Substitutions in a nanobody against a TRAM domain-containing protein

Target, a TRAM domain-containing protein: MSDPIEESIALTLTESVGEEITVVAMKSRKQSSLPYSRLPSGKIVLFEERDPFSYRIKPGDVVDCVIKIVKPSYIIVKPIRIRRR

Starting nanobody, numbered sequentially along the chain: QVQLQESGGGLVQPGGSLRLSCAASGDVDSILRIGWYRQSPGKQRELVATIFVDGSTNHVYSVKGRFTISRENAKNAWYLQMNSLKPEDTGVYYCHALDIFREESWGQGTQVTVSS

This is the structural model for those sequences.
């Protein structure tokens, strides 16, 4: 059985478009903004703004995502499932 | 921080064309998307078009087919090509940036006047 967190960390280290990862939503510094996250590398994870599902995410949520865009300093992900801790 | 400066506005006849430019400086690699907004006298500032970091674009219905937002390759510049201009396109056009920290930046605006 692949540990979802372990599998997500391994995919995050490769940071490939189309791969699934799991992240923990963090409170944005700007109060009215969507939450964000970070990879173990420190890289910023942004949830797709045009996906209505992104607006259901709250700080602290564990979110399964698909990587959509990879840039040097951040990635953009499509959220597919919110898990509560 | 990102600083934005618009240019290219002016007076043009109905049916004419203008190209607005938006030059960005500062932390430009942090830009998540660029938008053009406009404000007519007595009205609220409204979105016209957006270009996203993946190169995809969105235009509001009233300008679709007439206006095109674009990015100059490998440069910190964005454009709004405005064709088939109408008097109702008159207003101040603003460049807007959203960065990866969700911080917004606005340019000072450039006046576009469509009149005979």
């Amino acid at each position: 059985m692949s540990d979802p967190i372990e599998e997500s960390i391994a995919l995050t280290l490769t940071e490939s478009v189309g791969e699934e990862i799991t992240v923990v939503a963090m409170k944005s510094r700007k109060q009215s903004s969507l939450p964000y996250s970070r990879l173990p590398s420190g890289k910023i994870v942004l949830f797709e703004e045009r996906d209505p599902f992104s607006y259901r995410i709250k700080p602290g949520d564990v979110v399964d995502c698909v990587i959509k865009i990879v840039k040097p300093s951040y990635i953009i992900v499509k959220p597919i499932r919110i898990r509560r801790r | 921080q990102v600083q934005l400066q618009e240019s290219g506005g002016g007076l043009v006849q109905p049916g004419g064309s203008l190209r607005l430019s938006c030059a960005a400086s500062g932390d430009v690699d942090s830009i998540l998307r660029i938008g053009w907004y406009r404000q007519s006298p007595g009205k609220q500032r409204e979105l016209v078009a957006t270009i996203f970091v993946d190169g995809s674009t969105n235009h509001v219905y009233s300008v679709k087919g007439r206006f095109t937002i674009s990015r100059e390759n490998a440069k910190n510049a964005w454009y709004l090509q405005m064709n088939s201009l109408k008097p109702e396109d008159t207003g101040v056009y603003y460049c807007h940036a959203l960065d990866i920290f969700r911080e917004e930046s606005w340019g000072q605006g450039t006046q576009v006047t469509v009149s005979s």

All structures and binding changes here were computed predictions, not measurements.

Round 1. Predicted binding change for Phe52Tyr+Ser56Asn: an increase. In CDR2, Tyr52 kept the old phenylalanine's packing on target Arg50 and also reached target Glu49, while Asn56 packed on Arg50 where serine had hydrogen-bonded. Binder Asp54 gained a salt bridge to Arg50 but lay near the like-charged target Glu48, and binder Arg102 lost its bridge to Glu49. Tyrosine's polar ring may have suited this charged loop, though neither substitution was isolated. The variant became the reference.

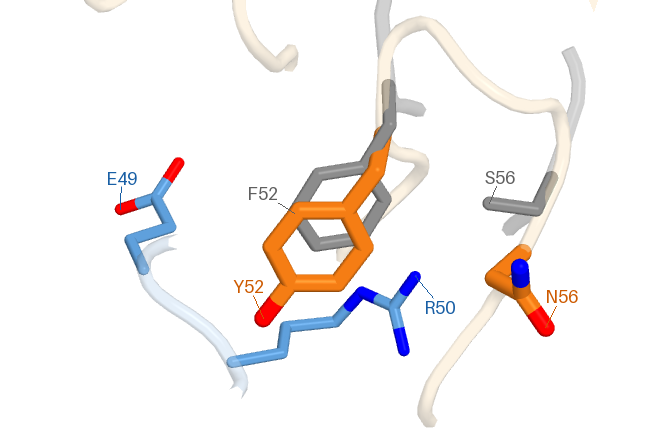
Phe52Tyr+Ser56Asn beside target Glu49 and Arg50, with old side chains gray, new ones orange and target residues blue. Dashes in these pictures mark polar contacts in a single prediction; some don't hold up in repeat predictions, and the text doesn't count them.

Round 2. The change was Val53Leu+Arg102Leu, and the predicted hold on the target was far looser. Val53 in CDR2 had only grazed target Ile69, Lys71, Tyr74 and Ile76. Arg102 in CDR3 had rested on target Ser33 and made a backbone hydrogen bond to target Lys30. The variant could not be placed reliably, so the loss could not be traced to either leucine. The reference stayed.

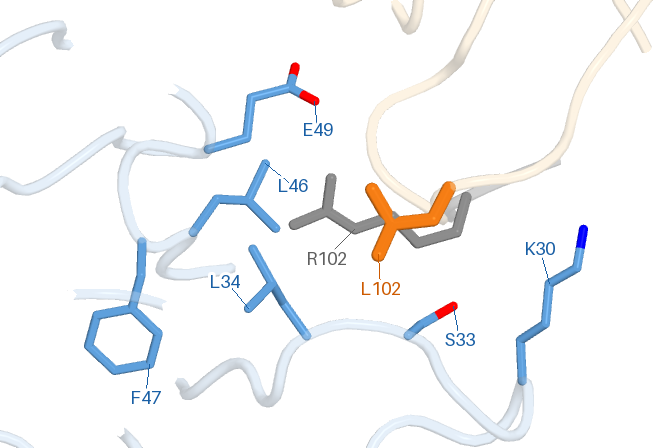
Arg102Leu, laid onto the earlier design's pose, near target Lys30, Ser33, Leu34 and Glu49.

Round 3. Asn56His+Arg102Trp was predicted to bind better. His56 packed on target Arg50 as asparagine had. Trp102 preserved the backbone hydrogen bond to target Lys30 and spread its packing from Ser33 alone to Lys30, Ser33 and Leu34. The broad indole covering this target loop was a plausible source of the gain, although histidine may have contributed. Both were carried forward.

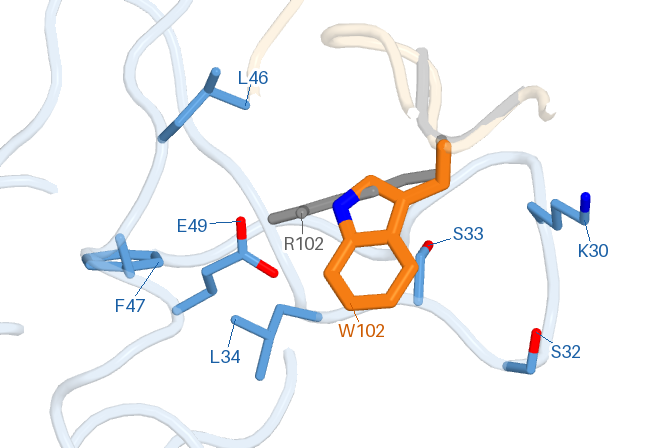
Arg102Trp against target Lys30, Ser33 and Leu34.

Round 4. With Ile34Val+Leu98Val, modelled binding appeared enhanced. Position 34 in CDR1 made no consistent target contact before or after, and shortening Leu98 in CDR3 removed a faint touch on target Glu49. Binder Glu104 regained a salt bridge to target Lys30 that had been present at the start. The smaller side chains may have let the loops settle differently, but their own contacts did not explain the gain. This became the reference.

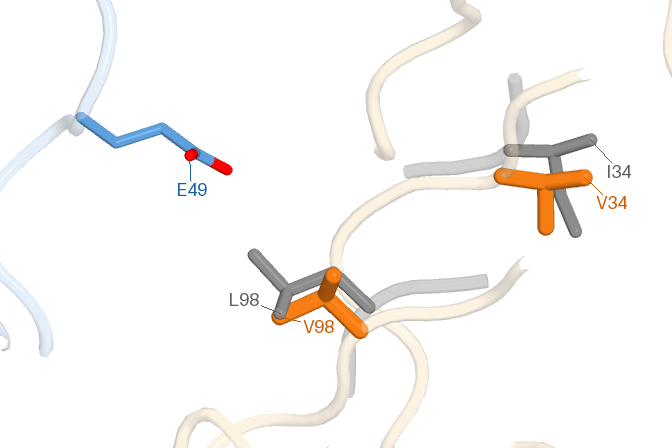
Ile34Val+Leu98Val, with target Glu49 drawn.

Round 5. Arg33Lys+Asp54Val yielded a far looser predicted binder. In the reference, Arg33 in CDR1 packed on and salt-bridged target Glu49, while Asp54 paired with target Arg50. Lysine kept the charge but lacked arginine's flat guanidinium group, and valine could form no ion pair. Disturbing these complementary charges may have been costly, but the variant's pose was too uncertain to confirm it. Neither was kept.

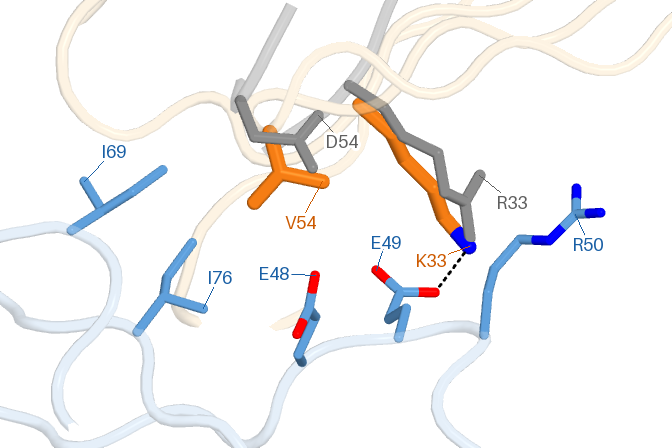
Arg33Lys+Asp54Val near target Glu48, Glu49, Arg50 and Ile69.

Round 6. For Val53Asn+Glu103Asp, the computed change in binding was a large decrease. Asn53 hydrogen-bonded to target Tyr74 in place of valine's light contacts. Asp103 in CDR3 formed a salt bridge to target Lys30, which Glu103 had not, but binder Glu104 lost its own. The bridge had thus only moved, and an amide may have fitted poorly beside target Ile69 and Ile76. The reference was retained.

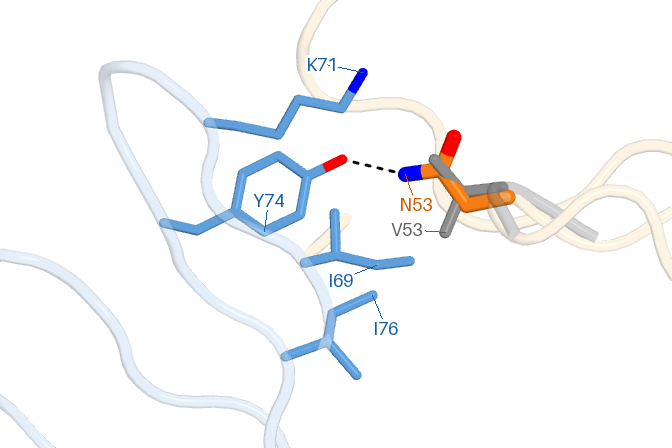
Val53Asn among target Ile69, Lys71, Tyr74 and Ile76.

Round 7. The substitutions were Asp29Ser+Ile31Ser, and the modelled grip was much looser. Both CDR1 residues had just brushed target Tyr74, and neither serine kept a steady contact. Binder Leu32 also came off target Leu46 and Tyr74, and the Glu104 bridge to target Lys30 disappeared. This suggested that one or both original residues helped hold Leu32 against the hydrophobic strand surface. The pair was dropped.

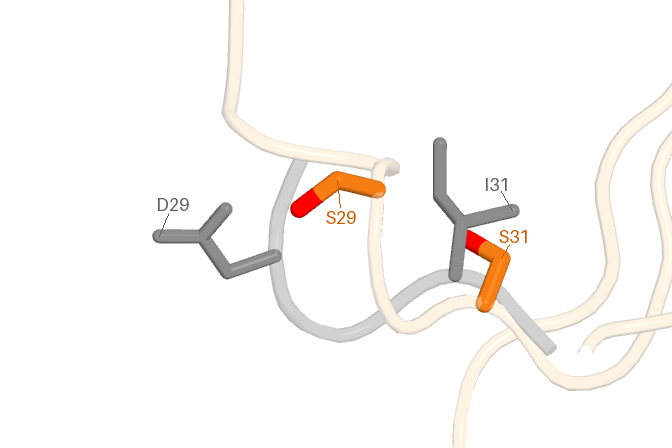
Asp29Ser+Ile31Ser, with the old binder laid onto the new pose and no target residue close enough to be drawn.

Round 8. Ile100Asp+Trp102Asn was judged far worse for predicted binding. In the reference CDR3, Ile100 sat on target Leu46 and Tyr74, and Trp102 covered target Lys30, Ser33, Leu34 and Glu49. No trustworthy pose emerged for the variant. Putting a charge against a nonpolar patch and shrinking the indole to a small amide could each have been damaging. The reference stood.

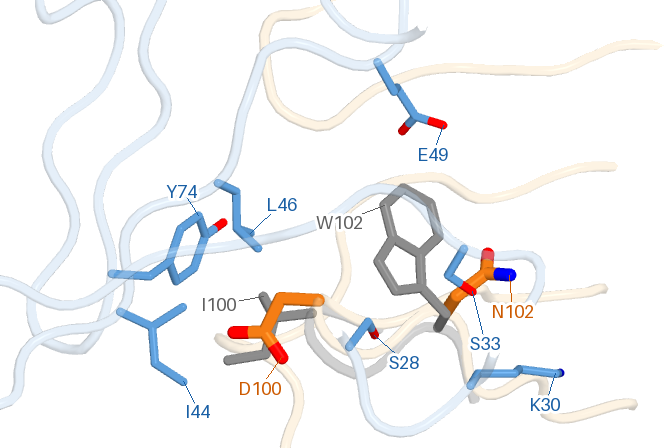
Ile100Asp+Trp102Asn, laid onto the earlier design's pose, near target Lys30, Ser33, Leu46, Glu49 and Tyr74.

Round 9. In the presence of Tyr52Phe+Trp102Arg, predicted binding appeared diminished. Both positions had returned to their starting residues. Phe52 held target Arg50 but lost Glu49. Arg102 kept the backbone hydrogen bond and salt-bridged Glu49, but no longer packed on target Lys30 or Leu34. The ion pair apparently did not make up for the combined loss of packing, and Tyr52 and Trp102 remained in the reference.

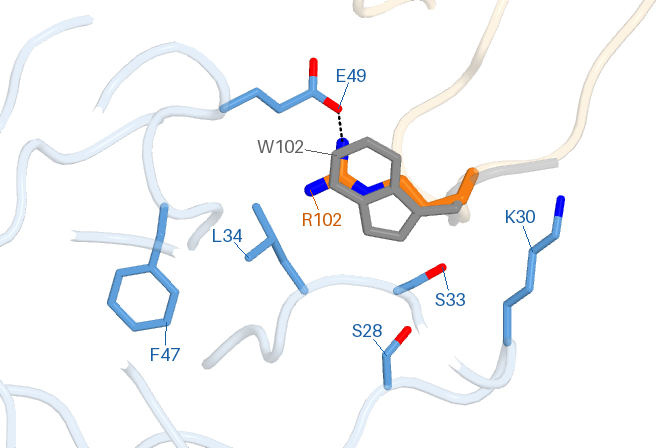
Trp102Arg near target Lys30, Ser33, Leu34 and Glu49.

Round 10. Ser30Lys+Leu32Pro gave a binder predicted to be about equivalent to the reference. In CDR1, the new lysine packed on target Ser73, where serine had skimmed Tyr74, and Pro32 kept leucine's contacts with target Leu46 and Tyr74. Binder Val53 and Asp54 gained packing on target Ile69, and Ile100 on target Ile44, while Glu104 lost its salt bridge. These shifts may have cancelled out. The reference was unchanged.

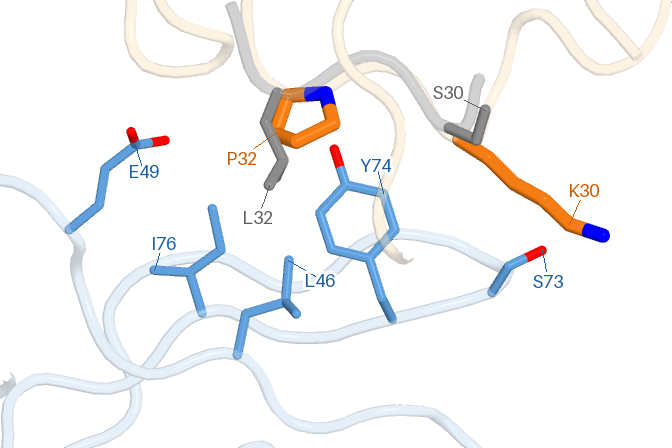
Ser30Lys+Leu32Pro beside target Leu46, Ser73 and Tyr74.

Round 11. The predicted effect of Asp29Leu+Leu32Met on binding was a large decrease. Leu29, like aspartate, hardly met target Tyr74. Met32 stayed on target Leu46 but lost Tyr74, and the Glu104 bridge to target Lys30 was absent. That bridge had also gone in round 10 without a net penalty, so the lost Tyr74 packing or the removal of Asp29 seemed likelier causes. Both substitutions were discarded.

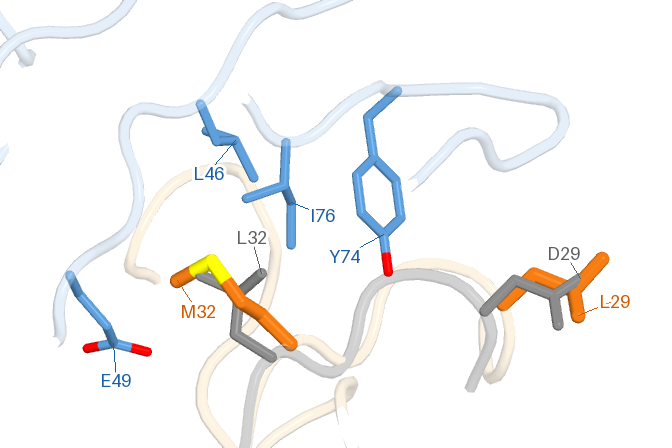
Asp29Leu+Leu32Met near target Leu46 and Tyr74.

Round 12. With the change Ser30Thr+Asp54Tyr, the computed hold was far looser. Thr30 remained at the edge of target Tyr74, much like serine. Tyr54 packed on target Lys68 and Ile69 and removed the like-charge pairing with Glu48, but gave up the salt bridge to Arg50. Together with round 5, this suggested that the acid was worth more than added nonpolar surface, though it was never replaced alone. The reference stayed.

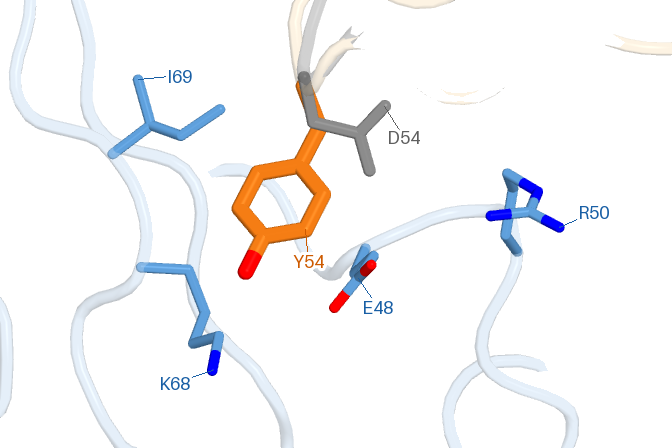
Asp54Tyr among target Glu48, Arg50, Lys68 and Ile69.

Round 13. Asp29Phe+Tyr52Ile came out far worse in predicted binding. Asp29 had been marginal to target Tyr74, whereas Tyr52 had lain against target Glu49 and Arg50. The variant's placement was uncertain, leaving its contacts unknown. A branched aliphatic group may have been a poor stand-in for a flat ring on those long charged side chains, but Phe29 could also have been responsible. Neither was carried forward.

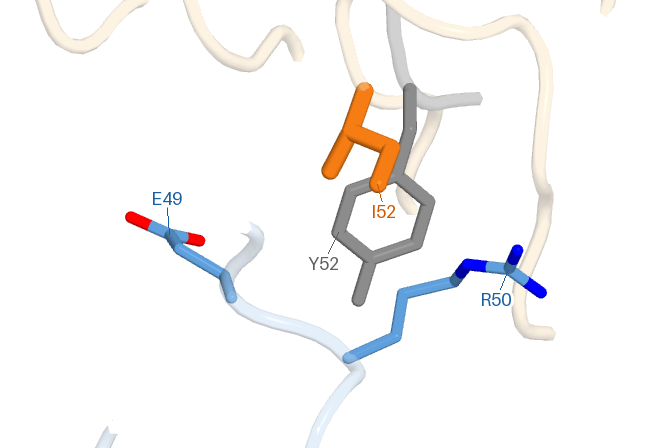
Tyr52Ile beside target Glu49 and Arg50.

Round 14. With His56Ala+Phe101Tyr, modelled binding appeared stronger. Ala56 kept only a slight touch on target Arg50, where histidine had packed. Tyr101 in CDR3 rested on target Ile44 as phenylalanine had, and binder Asp54 gained packing on target Ile69. The smaller residue at 56 may have let CDR2 shift, while the added hydroxyl showed no contact that explained the gain. The variant became the reference.

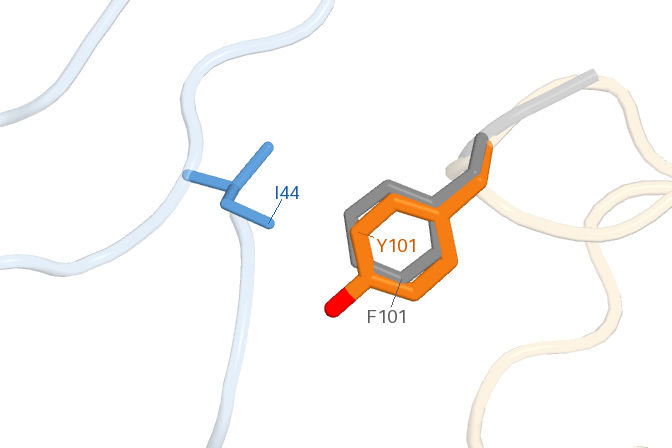
Phe101Tyr against target Ile44.

Round 15. Ile100Phe+Tyr101Ile produced a much weaker predicted binder. Phe100 kept target Tyr74 and reached Ile44 and Ser73, but left Leu46, while Ile101 lost steady contact altogether. Binder Ile31 gained a backbone hydrogen bond to Tyr74, yet Asp54 came off target Ile69 and Trp102 off target Leu34. Moving the ring one position earlier seemed to unsettle the wider fit. The reference was kept.

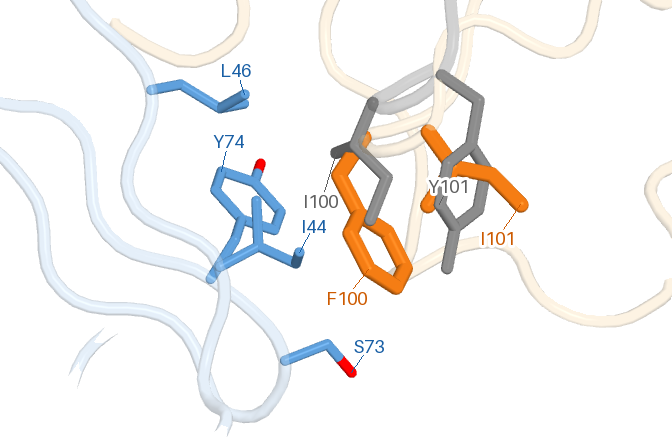
Ile100Phe+Tyr101Ile near target Ile44, Leu46, Ser73 and Tyr74.

Round 16. For Tyr52Glu+Val53Trp, predicted binding showed a large decrease. The modelled complex was unreliable, so any explanation was tentative. Glutamate replaced the ring that had packed on target Glu49 and Arg50, possibly bringing acids together. Tryptophan may have been too large for the spot where valine had grazed target Ile69, Lys71, Tyr74 and Ile76. The pair was not kept.

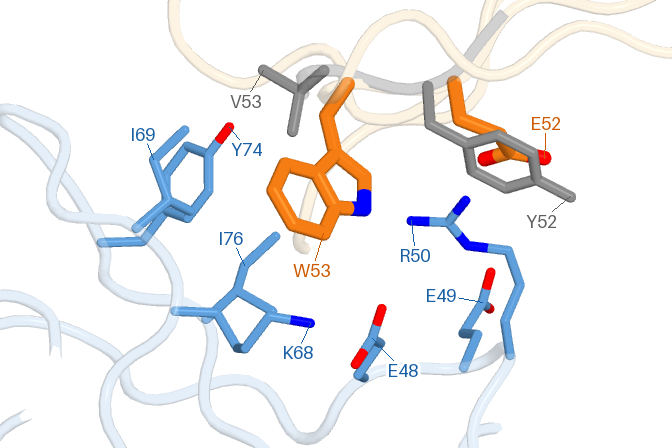
Tyr52Glu+Val53Trp near target Glu49, Arg50, Ile69, Tyr74 and Ile76.

Round 17. The change was Asp29Tyr+Tyr52Phe, and the predicted hold was looser. Tyr29 stayed peripheral to target Tyr74, and this time Phe52 retained packing on both target Glu49 and Arg50. The contacts therefore did not explain the decline, which could have reflected the missing hydroxyl at 52 or the replacement of Asp29. The reference stood.

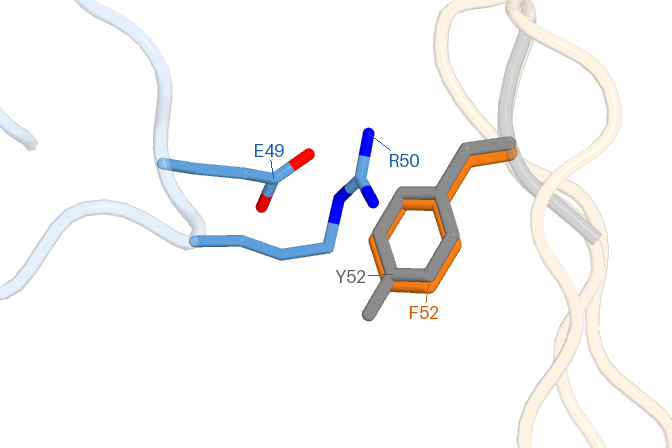
Tyr52Phe beside target Glu49 and Arg50.

The best design was the round 14 variant, which differed from the start by Ile34Val+Phe52Tyr+Ser56Ala+Leu98Val+Phe101Tyr+Arg102Trp. It was predicted to bind far better than the starting nanobody, with a confidently modelled interface.

Final sequence: QVQLQESGGGLVQPGGSLRLSCAASGDVDSILRVGWYRQSPGKQRELVATIYVDGATNHVYSVKGRFTISRENAKNAWYLQMNSLKPEDTGVYYCHAVDIYWEESWGQGTQVTVSS

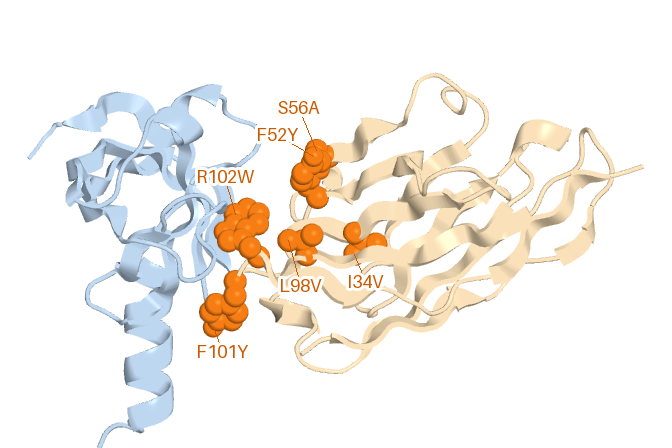
The whole final complex, with the target pale blue, the binder pale orange and side chains that differ from the start as orange spheres.

On the target's strands, the predictions favored nonpolar cover. Binder Leu32 and Ile100 sat on target Leu46 and Tyr74, with proline tolerated at 32 in one pairing, and an aromatic residue at 101 sat on target Ile44. On the target's loops, they favored rings and matched charges: binder Trp102 over target Ser33, Leu34 and Glu49 with its backbone bonded to Lys30, Tyr52 on Glu49 and Arg50, Arg33 paired with Glu49, and Asp54 paired with Arg50. Binder Glu104 bridged target Lys30, though less consistently, and position 56 needed no large side chain.

The predictions disfavored variants that lost the ring at binder position 52, 101 or 102, removed the acid at 54, or put a charge or a ring at 100. Every variant replacing Asp29 or Val53 also fared worse, despite the faint contacts of those residues. Since all substitutions came in pairs, these preferences remained inferences, but they favored keeping this arrangement of packing and charge over adding new contacts at its expense.